Engineer: The target is a VOC family protein from Pseudomonadota: MDKNNIGDMAWLDLTVDDAESVRDFYQQVIGWKSDSVSMGDYEDFVMLSPKGGDAQAGICHARGGNAELPPVWLPYFLVADIDQAVSAVEQNGGAMVTDIKSMGSDRYVIVKDPAGAHCALYYKG

The starting nanobody is: QLQLVESGGGLVQAGGSMRLSCAASRGILVYAMGWHRQAPGKQRELVAKIDGDGPNYADSVKGRFTISRDNTKNTVYLQMNSLKVEDTAVYYCAADVPFMGATRWGQGTQVTVSS

Backbone model:
């Protein structure tokens, strides 16, 4: 099964001030399970399907590299070239919400489309 | 919380083989699993990883090492063949949640390859 082709929605992430309470909200409402991911002196959460345990989303604290992210669900779309994608965003009525960020060899950026909807554009290095 | 415990290290002669195991305290299906190593005075380097796209290897170990996983036993293995003195290092099991920027590490197991 192809899971990580250019143009796919490869991840879904939410960044909030109180990730524990929001994790609990989605566990009660959807029935997700969670696993903790250590960020040093705090934990973020990977949210898992109730059957099979497949990863569905991340719920993260607005701390560290995530401190400036807005509290909206961000679909992560794979792009072939992050610099070209940013140029296309700007040329087509969108805007960058963040600068281009790095995660190891990967690069990503939070943007808004012309309607003001948020997403992340993600380059796998 | 996920915990990773490596085993199977020790002393082996050059040209020999060794199999490392990494036991996880809970299911590992969601993680990209891997092995890294750190020789004295050097930075930790990726040796092998296995994710949804299958196994990947550092050039220095291609053809000699094989990574595999048994999700029913929550265990990841590294089969190391044709060992060289240069393979001497502490070997660490790693679990990575993509897109979240966090890696969990085991405590490490020493592999020493004697000439």
């Amino acid at each position: 099964m192809d899971k990580n082709n250019i143009g796919d929605m490869a991840w879904l992430d939410l960044t909030v001030d109180d990730a524990e309470s929001v994790r609990d909200f989605y566990q009660q409402v959807i029935g997700w399970k969670s696993d903790s991911v250590s960020m040093g002196d705090y934990e973020d959460f990977v949210m898992l399907s109730p059957k099979g345990g497949d990863a569905q989303a991340g719920i993260c604290h607005a701390r560290g590299g995530n401190a400036e992210l807005p509290p909206v669900w961000l679909p992560y779309f794979l792009v072939a070239d992050i610099d070209q994608a940013v140029s296309a965003v700007e040329q087509n009525g969108g805007a960058m919400v963040t600068d281009i960020k790095s995660m190891g060899s990967d690069r990503y950026v939070i943007v808004k489309d012309p309607a003001g909807a948020h997403c992340a554009l993600y380059y796998k290095g | 919380q996920l915990q990773l415990v490596e085993s199977g290290g020790g002393l082996v002669q050059a040209g020999g083989s060794m199999r490392l195991s990494c036991a996880a305290s809970r299911g590992i299906l969601v993680y990209a699993m891997g092995w890294h190593r750190q020789a004295p005075g050097k930075q930790r380097e990726l040796v092998a990883k296995i994710d949804g796209d299958g196994p990947n290897y550092a050039d220095s170990v291609k053809g000699r090492f094989t990574i595999s996983r048994d999700n029913t036993k929550n265990t990841v293995y590294l089969q190391m063949n044709s060992l060289k003195v240069e393979d001497t290092a502490v070997y660490y099991c790693a679990a990575d949640v993509p897109f979240m920027g966090a890696t969990r590490w085991g405590q490490g197991t020493q592999v020493t390859v004697s000439s």

How does it sit?

Analyst: Every structure and change in binding here is computed, not measured. Numbering is sequential along each chain, not an antibody scheme. In CDR3, V97, F99, M100 and A102 cover a largely hydrophobic target patch including W11, V37, V46, Y76 and Y122. In CDR1, R26 and Y31 engage target D35, while V30 rests against target A55.

Engineer: Would G to W at position 52 make binding worse or better?

Analyst: Neither, in the prediction. This CDR2 glycine grazes target K3. Tryptophan reaches target N4, L78, Y122 and K124, but binder M100 leaves target G58, and the added bulk brings no net benefit.

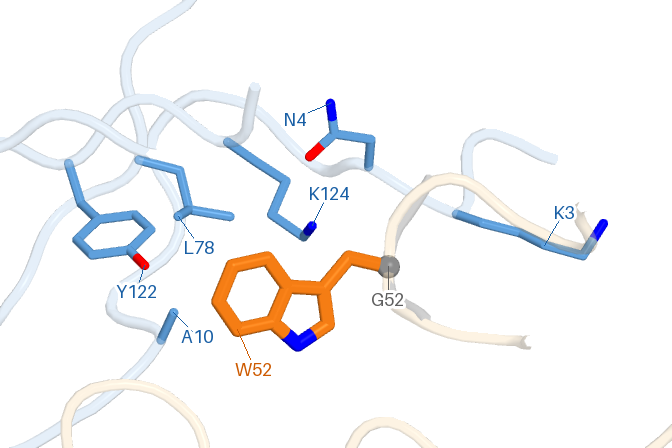
G to W at position 52, with the old side chain gray, the new one orange, and target residues including N4, L78 and Y122 blue. Dashes in these pictures mark polar contacts in a single prediction; the text goes by what most predictions agree on, which may be fewer bonds.

Engineer: Is binding enhanced by R to H at position 26?

Analyst: No, predicted binding is essentially unaltered. Histidine trades the salt bridge to target D35 for contact with target L48. Binder R104 takes over the bridge, which may compensate.

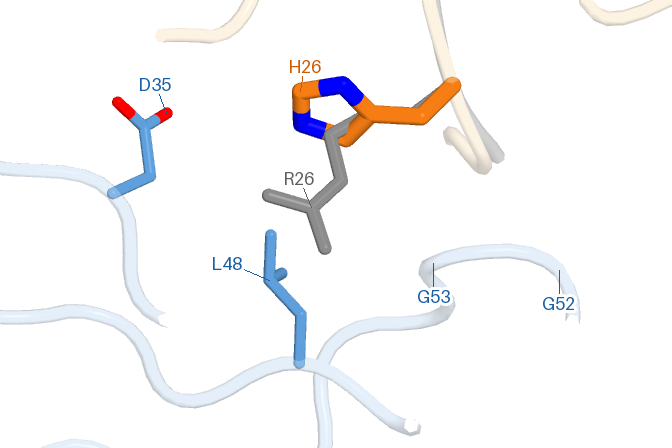
R to H at position 26, with target D35 and L48.

Engineer: Tell me whether Y to V at position 31 affects binding.

Analyst: It seems to: predicted binding weakens. The candidate cannot be placed reliably, but valine lacks a hydroxyl, so it probably forfeits tyrosine's hydrogen bond to target D35.

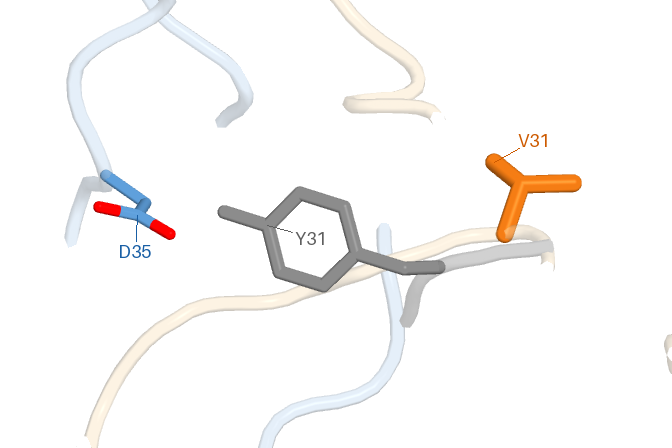
Y to V at position 31, overlaid on the earlier pose with target D35.

Engineer: Would G to Y at position 52 bind better or worse than the current lead?

Analyst: About the same, computationally. Glycine only brushes target K3, and tyrosine's placement is uncertain. Neither aromatic helps here.

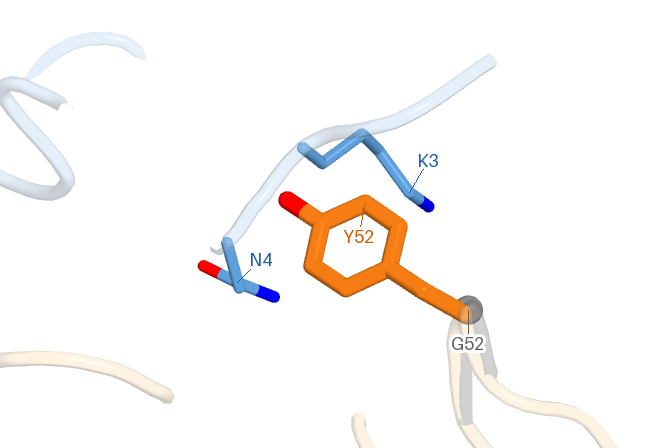
G to Y at position 52, overlaid on the earlier pose with target K3 and N4.

Engineer: Is complex formation favored or disfavored by M to F at position 100?

Analyst: Neither, as modelled, so the starting design remains the lead. Methionine lies against target W11, V37, D44, F45, V46 and G58. Without a dependable pose, how phenylalanine fits is unclear.

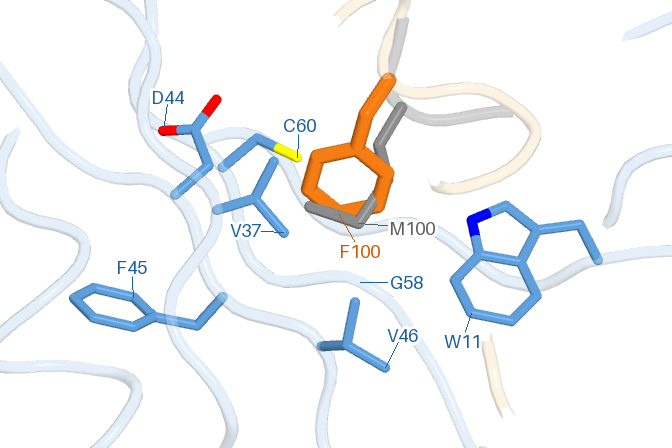
M to F at position 100, with target W11, V37 and V46.

Engineer: Would P to I at position 98 plus F to Y at position 99 make binding worse or better?

Analyst: Better, by prediction, and both carry forward. Proline skims target W11, whereas isoleucine skims target M103, D106 and Y122. Tyrosine keeps phenylalanine's contacts with target A10, W11, Y76 and Y122. These contacts don't explain the gain, and neither mutation can take sole credit.

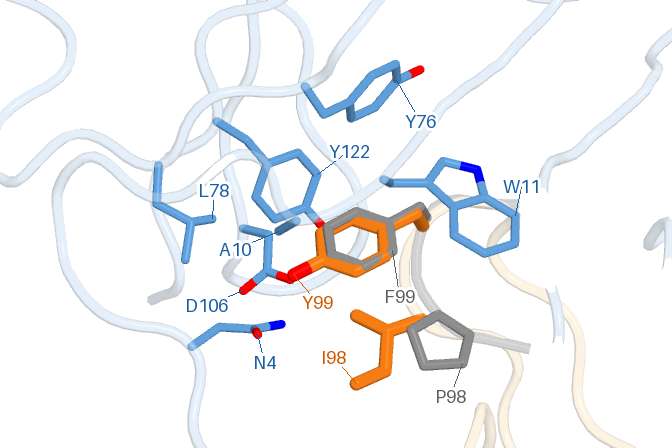
P to I at position 98 and F to Y at position 99, with target W11, Y76 and Y122.

Engineer: Does Y to W at position 31 enhance binding?

Analyst: No, predicted binding is diminished. Y31 has no stable target contact in the current lead, and the candidate's pose is uncertain, leaving the loss unexplained.

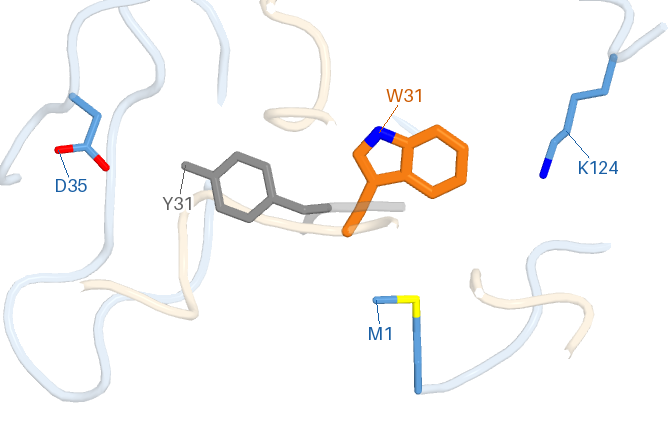
Y to W at position 31, overlaid on the earlier pose with target M1, D35 and K124.

Engineer: Do R to L at position 26 and Y to M at position 99 together affect binding?

Analyst: They seem to: computed binding weakens sharply. No trustworthy pose emerges, but leucine cannot keep the salt bridge to target D35, and methionine offers no ring to target W11, Y76 and Y122. Either could contribute.

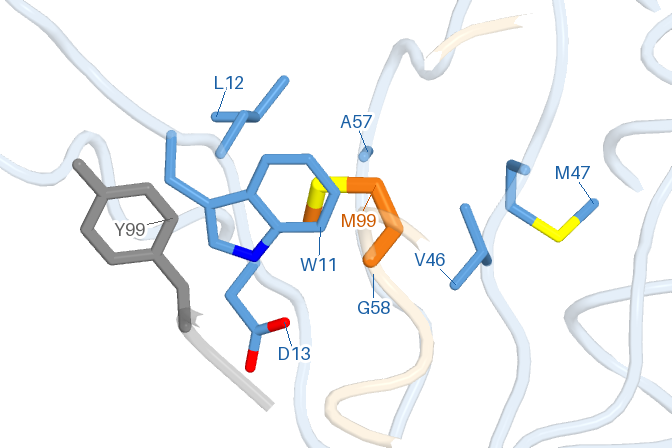
Y to M at position 99, overlaid on the earlier pose with target W11, D13 and V46.

Engineer: Would G to R at position 54 bind better or worse than the current lead?

Analyst: Better, as predicted, making it the new lead. Glycine has no lasting contact, and arginine only brushes target N4 and N5. However, target K124 gains a salt bridge from binder D51 and a hydrogen bond from binder Y99. The benefit may therefore be indirect, and comes despite binder D53 nearing the similarly charged target D2.

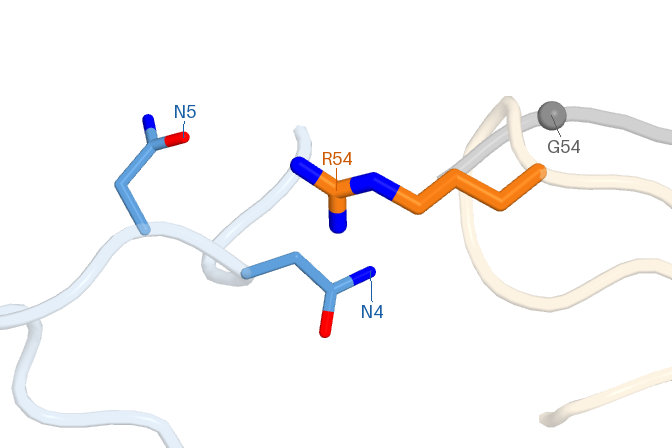
G to R at position 54, with target N4 and N5.

Engineer: Does D to M at position 51 favor or disfavor the complex?

Analyst: It is predicted to disfavor it strongly. Methionine still touches target K124 but cannot pair with its charge, suggesting the salt bridge matters. Binder V30 also loses target W11, although binder M100 gains target V37.

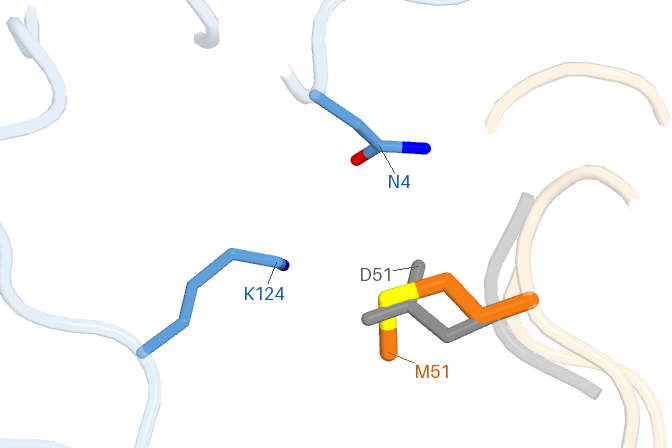
D to M at position 51, with target N4 and K124.

Engineer: Would G to N at position 27 plus G to I at position 101 make binding worse or better?

Analyst: Worse, in the prediction. Glancing contacts become a hydrogen bond from asparagine to target D54 and isoleucine packing against target M103, but binder Y99 loses its hold on target K124. Perhaps one or both loops need glycine's flexibility.

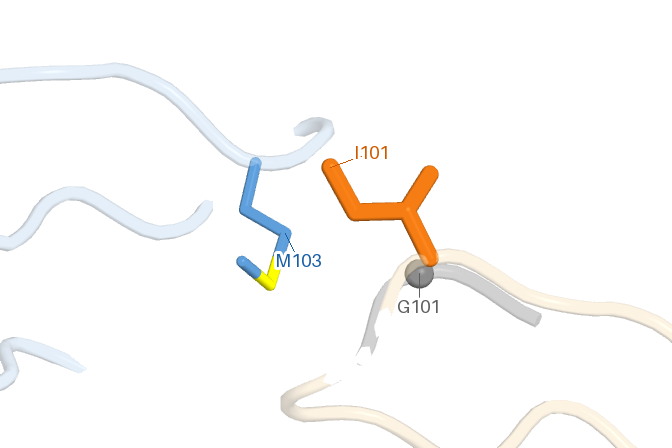
G to I at position 101, with target M103.

Engineer: Is binding enhanced by L to I at position 29 with Y to V at position 99?

Analyst: No, modelled binding is greatly diminished. Position 29 grazes target M1 either way. Valine gains target D13 but loses target A10 and K124, while binder M100 leaves target W11. The missing ring is the likelier cause, though the pair doesn't isolate it.

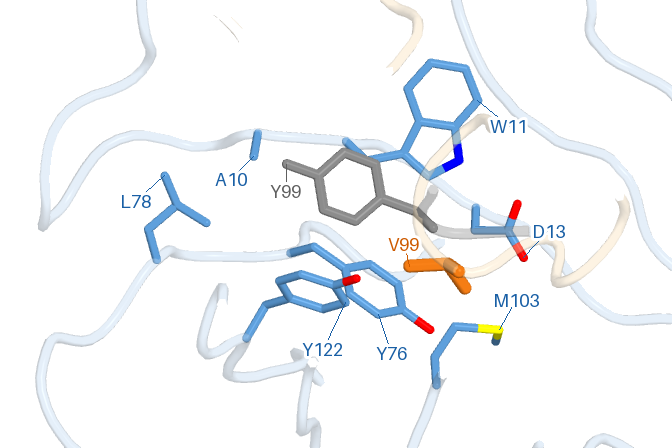
Y to V at position 99, with target W11, D13, Y76 and Y122.

Engineer: Tell me whether Y to M at position 99 alone affects binding.

Analyst: It seems to: predicted binding falls steeply. Methionine keeps target W11 and Y122 but loses target A10, Y76 and K124. A flexible chain apparently cannot replace a broad ring among these aromatics.

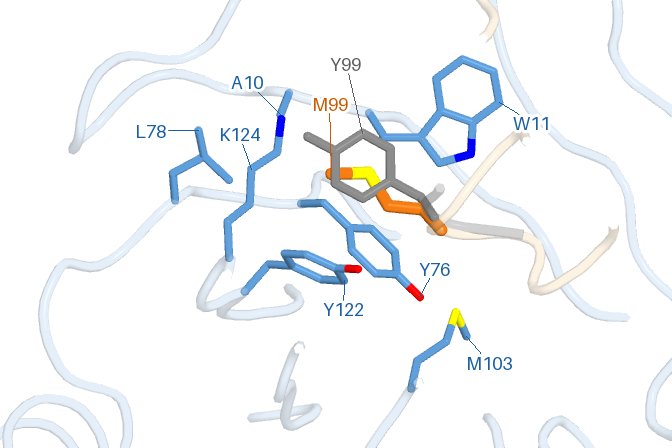
Y to M at position 99, with target W11, Y76, Y122 and K124.

Engineer: Would V to K at position 30 bind better or worse than the current lead?

Analyst: About the same, by prediction, so valine stays. Lysine retains target A55 but gives up target W11. New contacts, binder R26 with target G53 and binder M100 with target V37, may offset that.

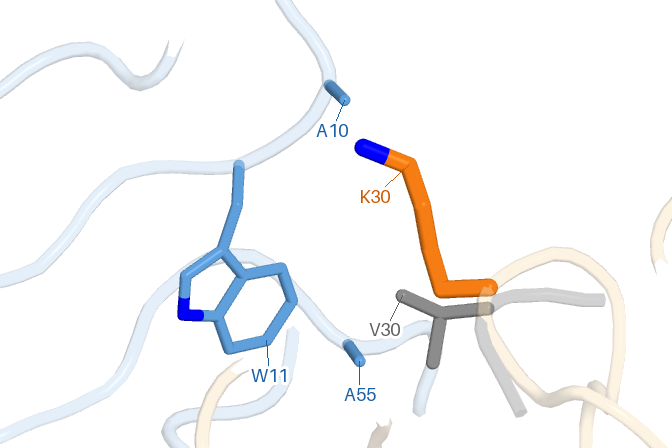
V to K at position 30, with target W11 and A55.

Engineer: Is the complex favored or disfavored by G to D at position 52 plus V to L at position 97?

Analyst: Favored, as computed, and both are kept. Aspartate rests against target D2 and N4, which glycine only skims, despite sharing D2's charge. The longer leucine keeps target W11 and adds target V46. Binder R26 and G27 also gain hydrogen bonds to the target backbone at G53 and G52. Each mutation's share is unknown.

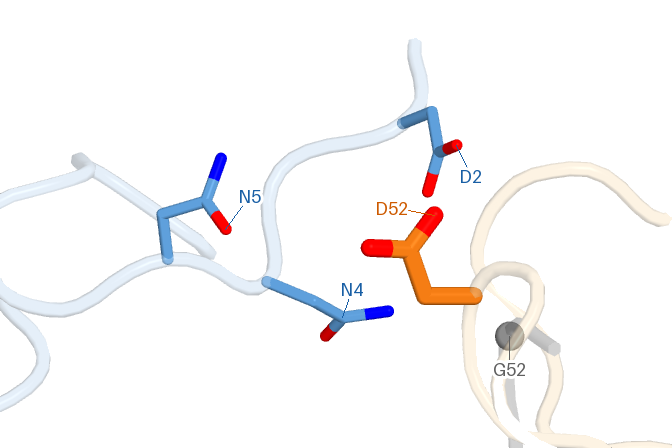
G to D at position 52, with target D2, N4 and N5.

Engineer: Would Y to T at position 99 make binding worse or better?

Analyst: Far worse, the prediction says. The pose is unresolved, but small, polar threonine probably cannot span target A10, W11, Y76 and Y122 as tyrosine does.

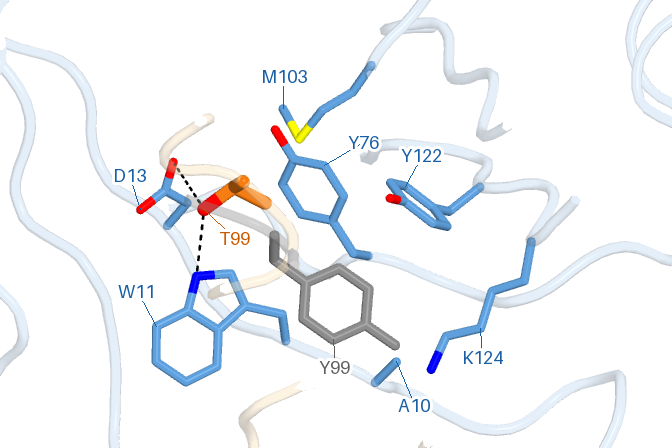
Y to T at position 99, with target W11, Y76 and Y122.

Engineer: In the current lead, does M to F at position 100 enhance binding?

Analyst: No, predicted binding is greatly diminished. Phenylalanine adds target D44 and C60 but loses target W11. This mutation is neutral in the starting design, so the altered interface may accommodate a rigid ring less readily.

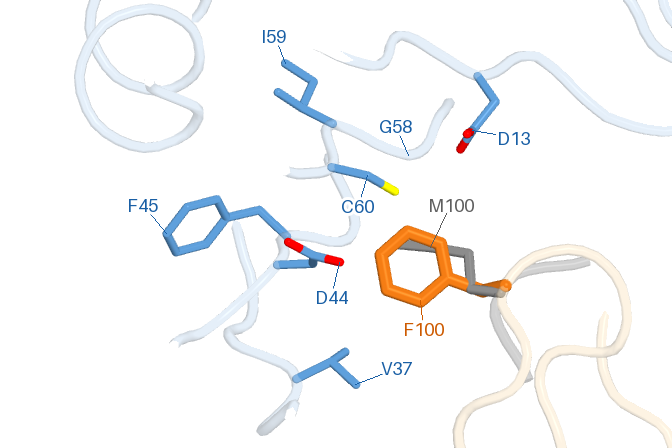
M to F at position 100, with target V37, F45 and C60.

Engineer: Does V to K at position 30 affect binding in this lead?

Analyst: It seems to: predicted binding improves, and lysine is kept. This time it preserves valine's contact with target W11 and adds target A55, plausibly through its hydrocarbon stem. Binder D52 also exchanges its like-charge neighbor, target D2, for a salt bridge with target K124. The earlier lysine candidate lacks that aspartate, which may explain the difference.

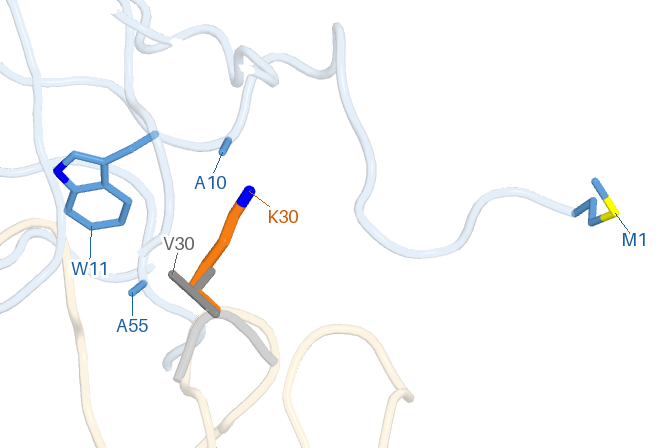
V to K at position 30, with target A10, W11 and A55.

Engineer: Would Y to L at position 99 with M to I at position 100 bind better or worse than the current lead?

Analyst: Far worse, as modelled. Leucine trades target A10 and Y122 for target D13 and Y108, isoleucine loses target F45 and G58, and binder D52 loses its salt bridge. Hydrophobicity without the matching shape seems insufficient.

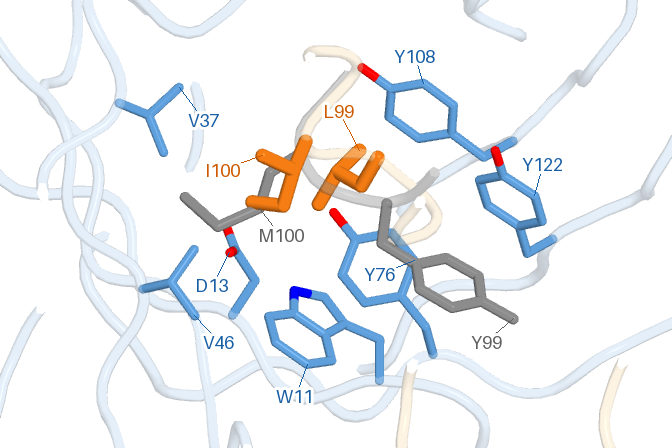
Y to L at position 99 and M to I at position 100, with target W11, V46 and Y76.

Engineer: Which candidate ranks best overall?

Analyst: The one carrying K30, D52, R54, L97, I98 and Y99, predicted to bind far better than the start, with a confidently modelled interface: QLQLVESGGGLVQAGGSMRLSCAASRGILKYAMGWHRQAPGKQRELVAKIDDDRPNYADSVKGRFTISRDNTKNTVYLQMNSLKVEDTAVYYCAADLIYMGATRWGQGTQVTVSS

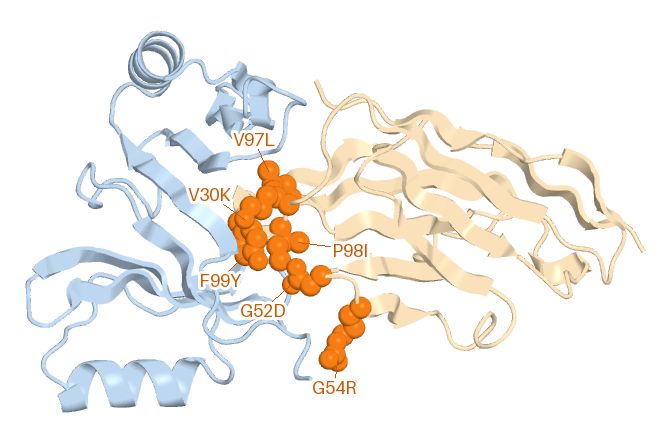
The final complex, with the target pale blue, the binder pale orange, and side chains differing from the start as orange spheres.

Engineer: What does this target want from a binder?

Analyst: The predictions favor a hydrophobic CDR3 around target W11: an aromatic ring at position 99, flexible methionine at 100 and leucine at 97, though leucine's benefit appears only alongside binder D52. Nearby, they favor aspartates at 51 and 52 facing target K124, arginine at 54 and, in that setting, lysine at 30. Binder R26 pairs with target D35, although histidine is tolerated in the starting design.

They argue most strongly against nonaromatic residues at 99, removing the charge at 51, and phenylalanine at 100 once its surroundings have changed. They also favor keeping tyrosine at 31 and not replacing the glycines at 27 and 101 together.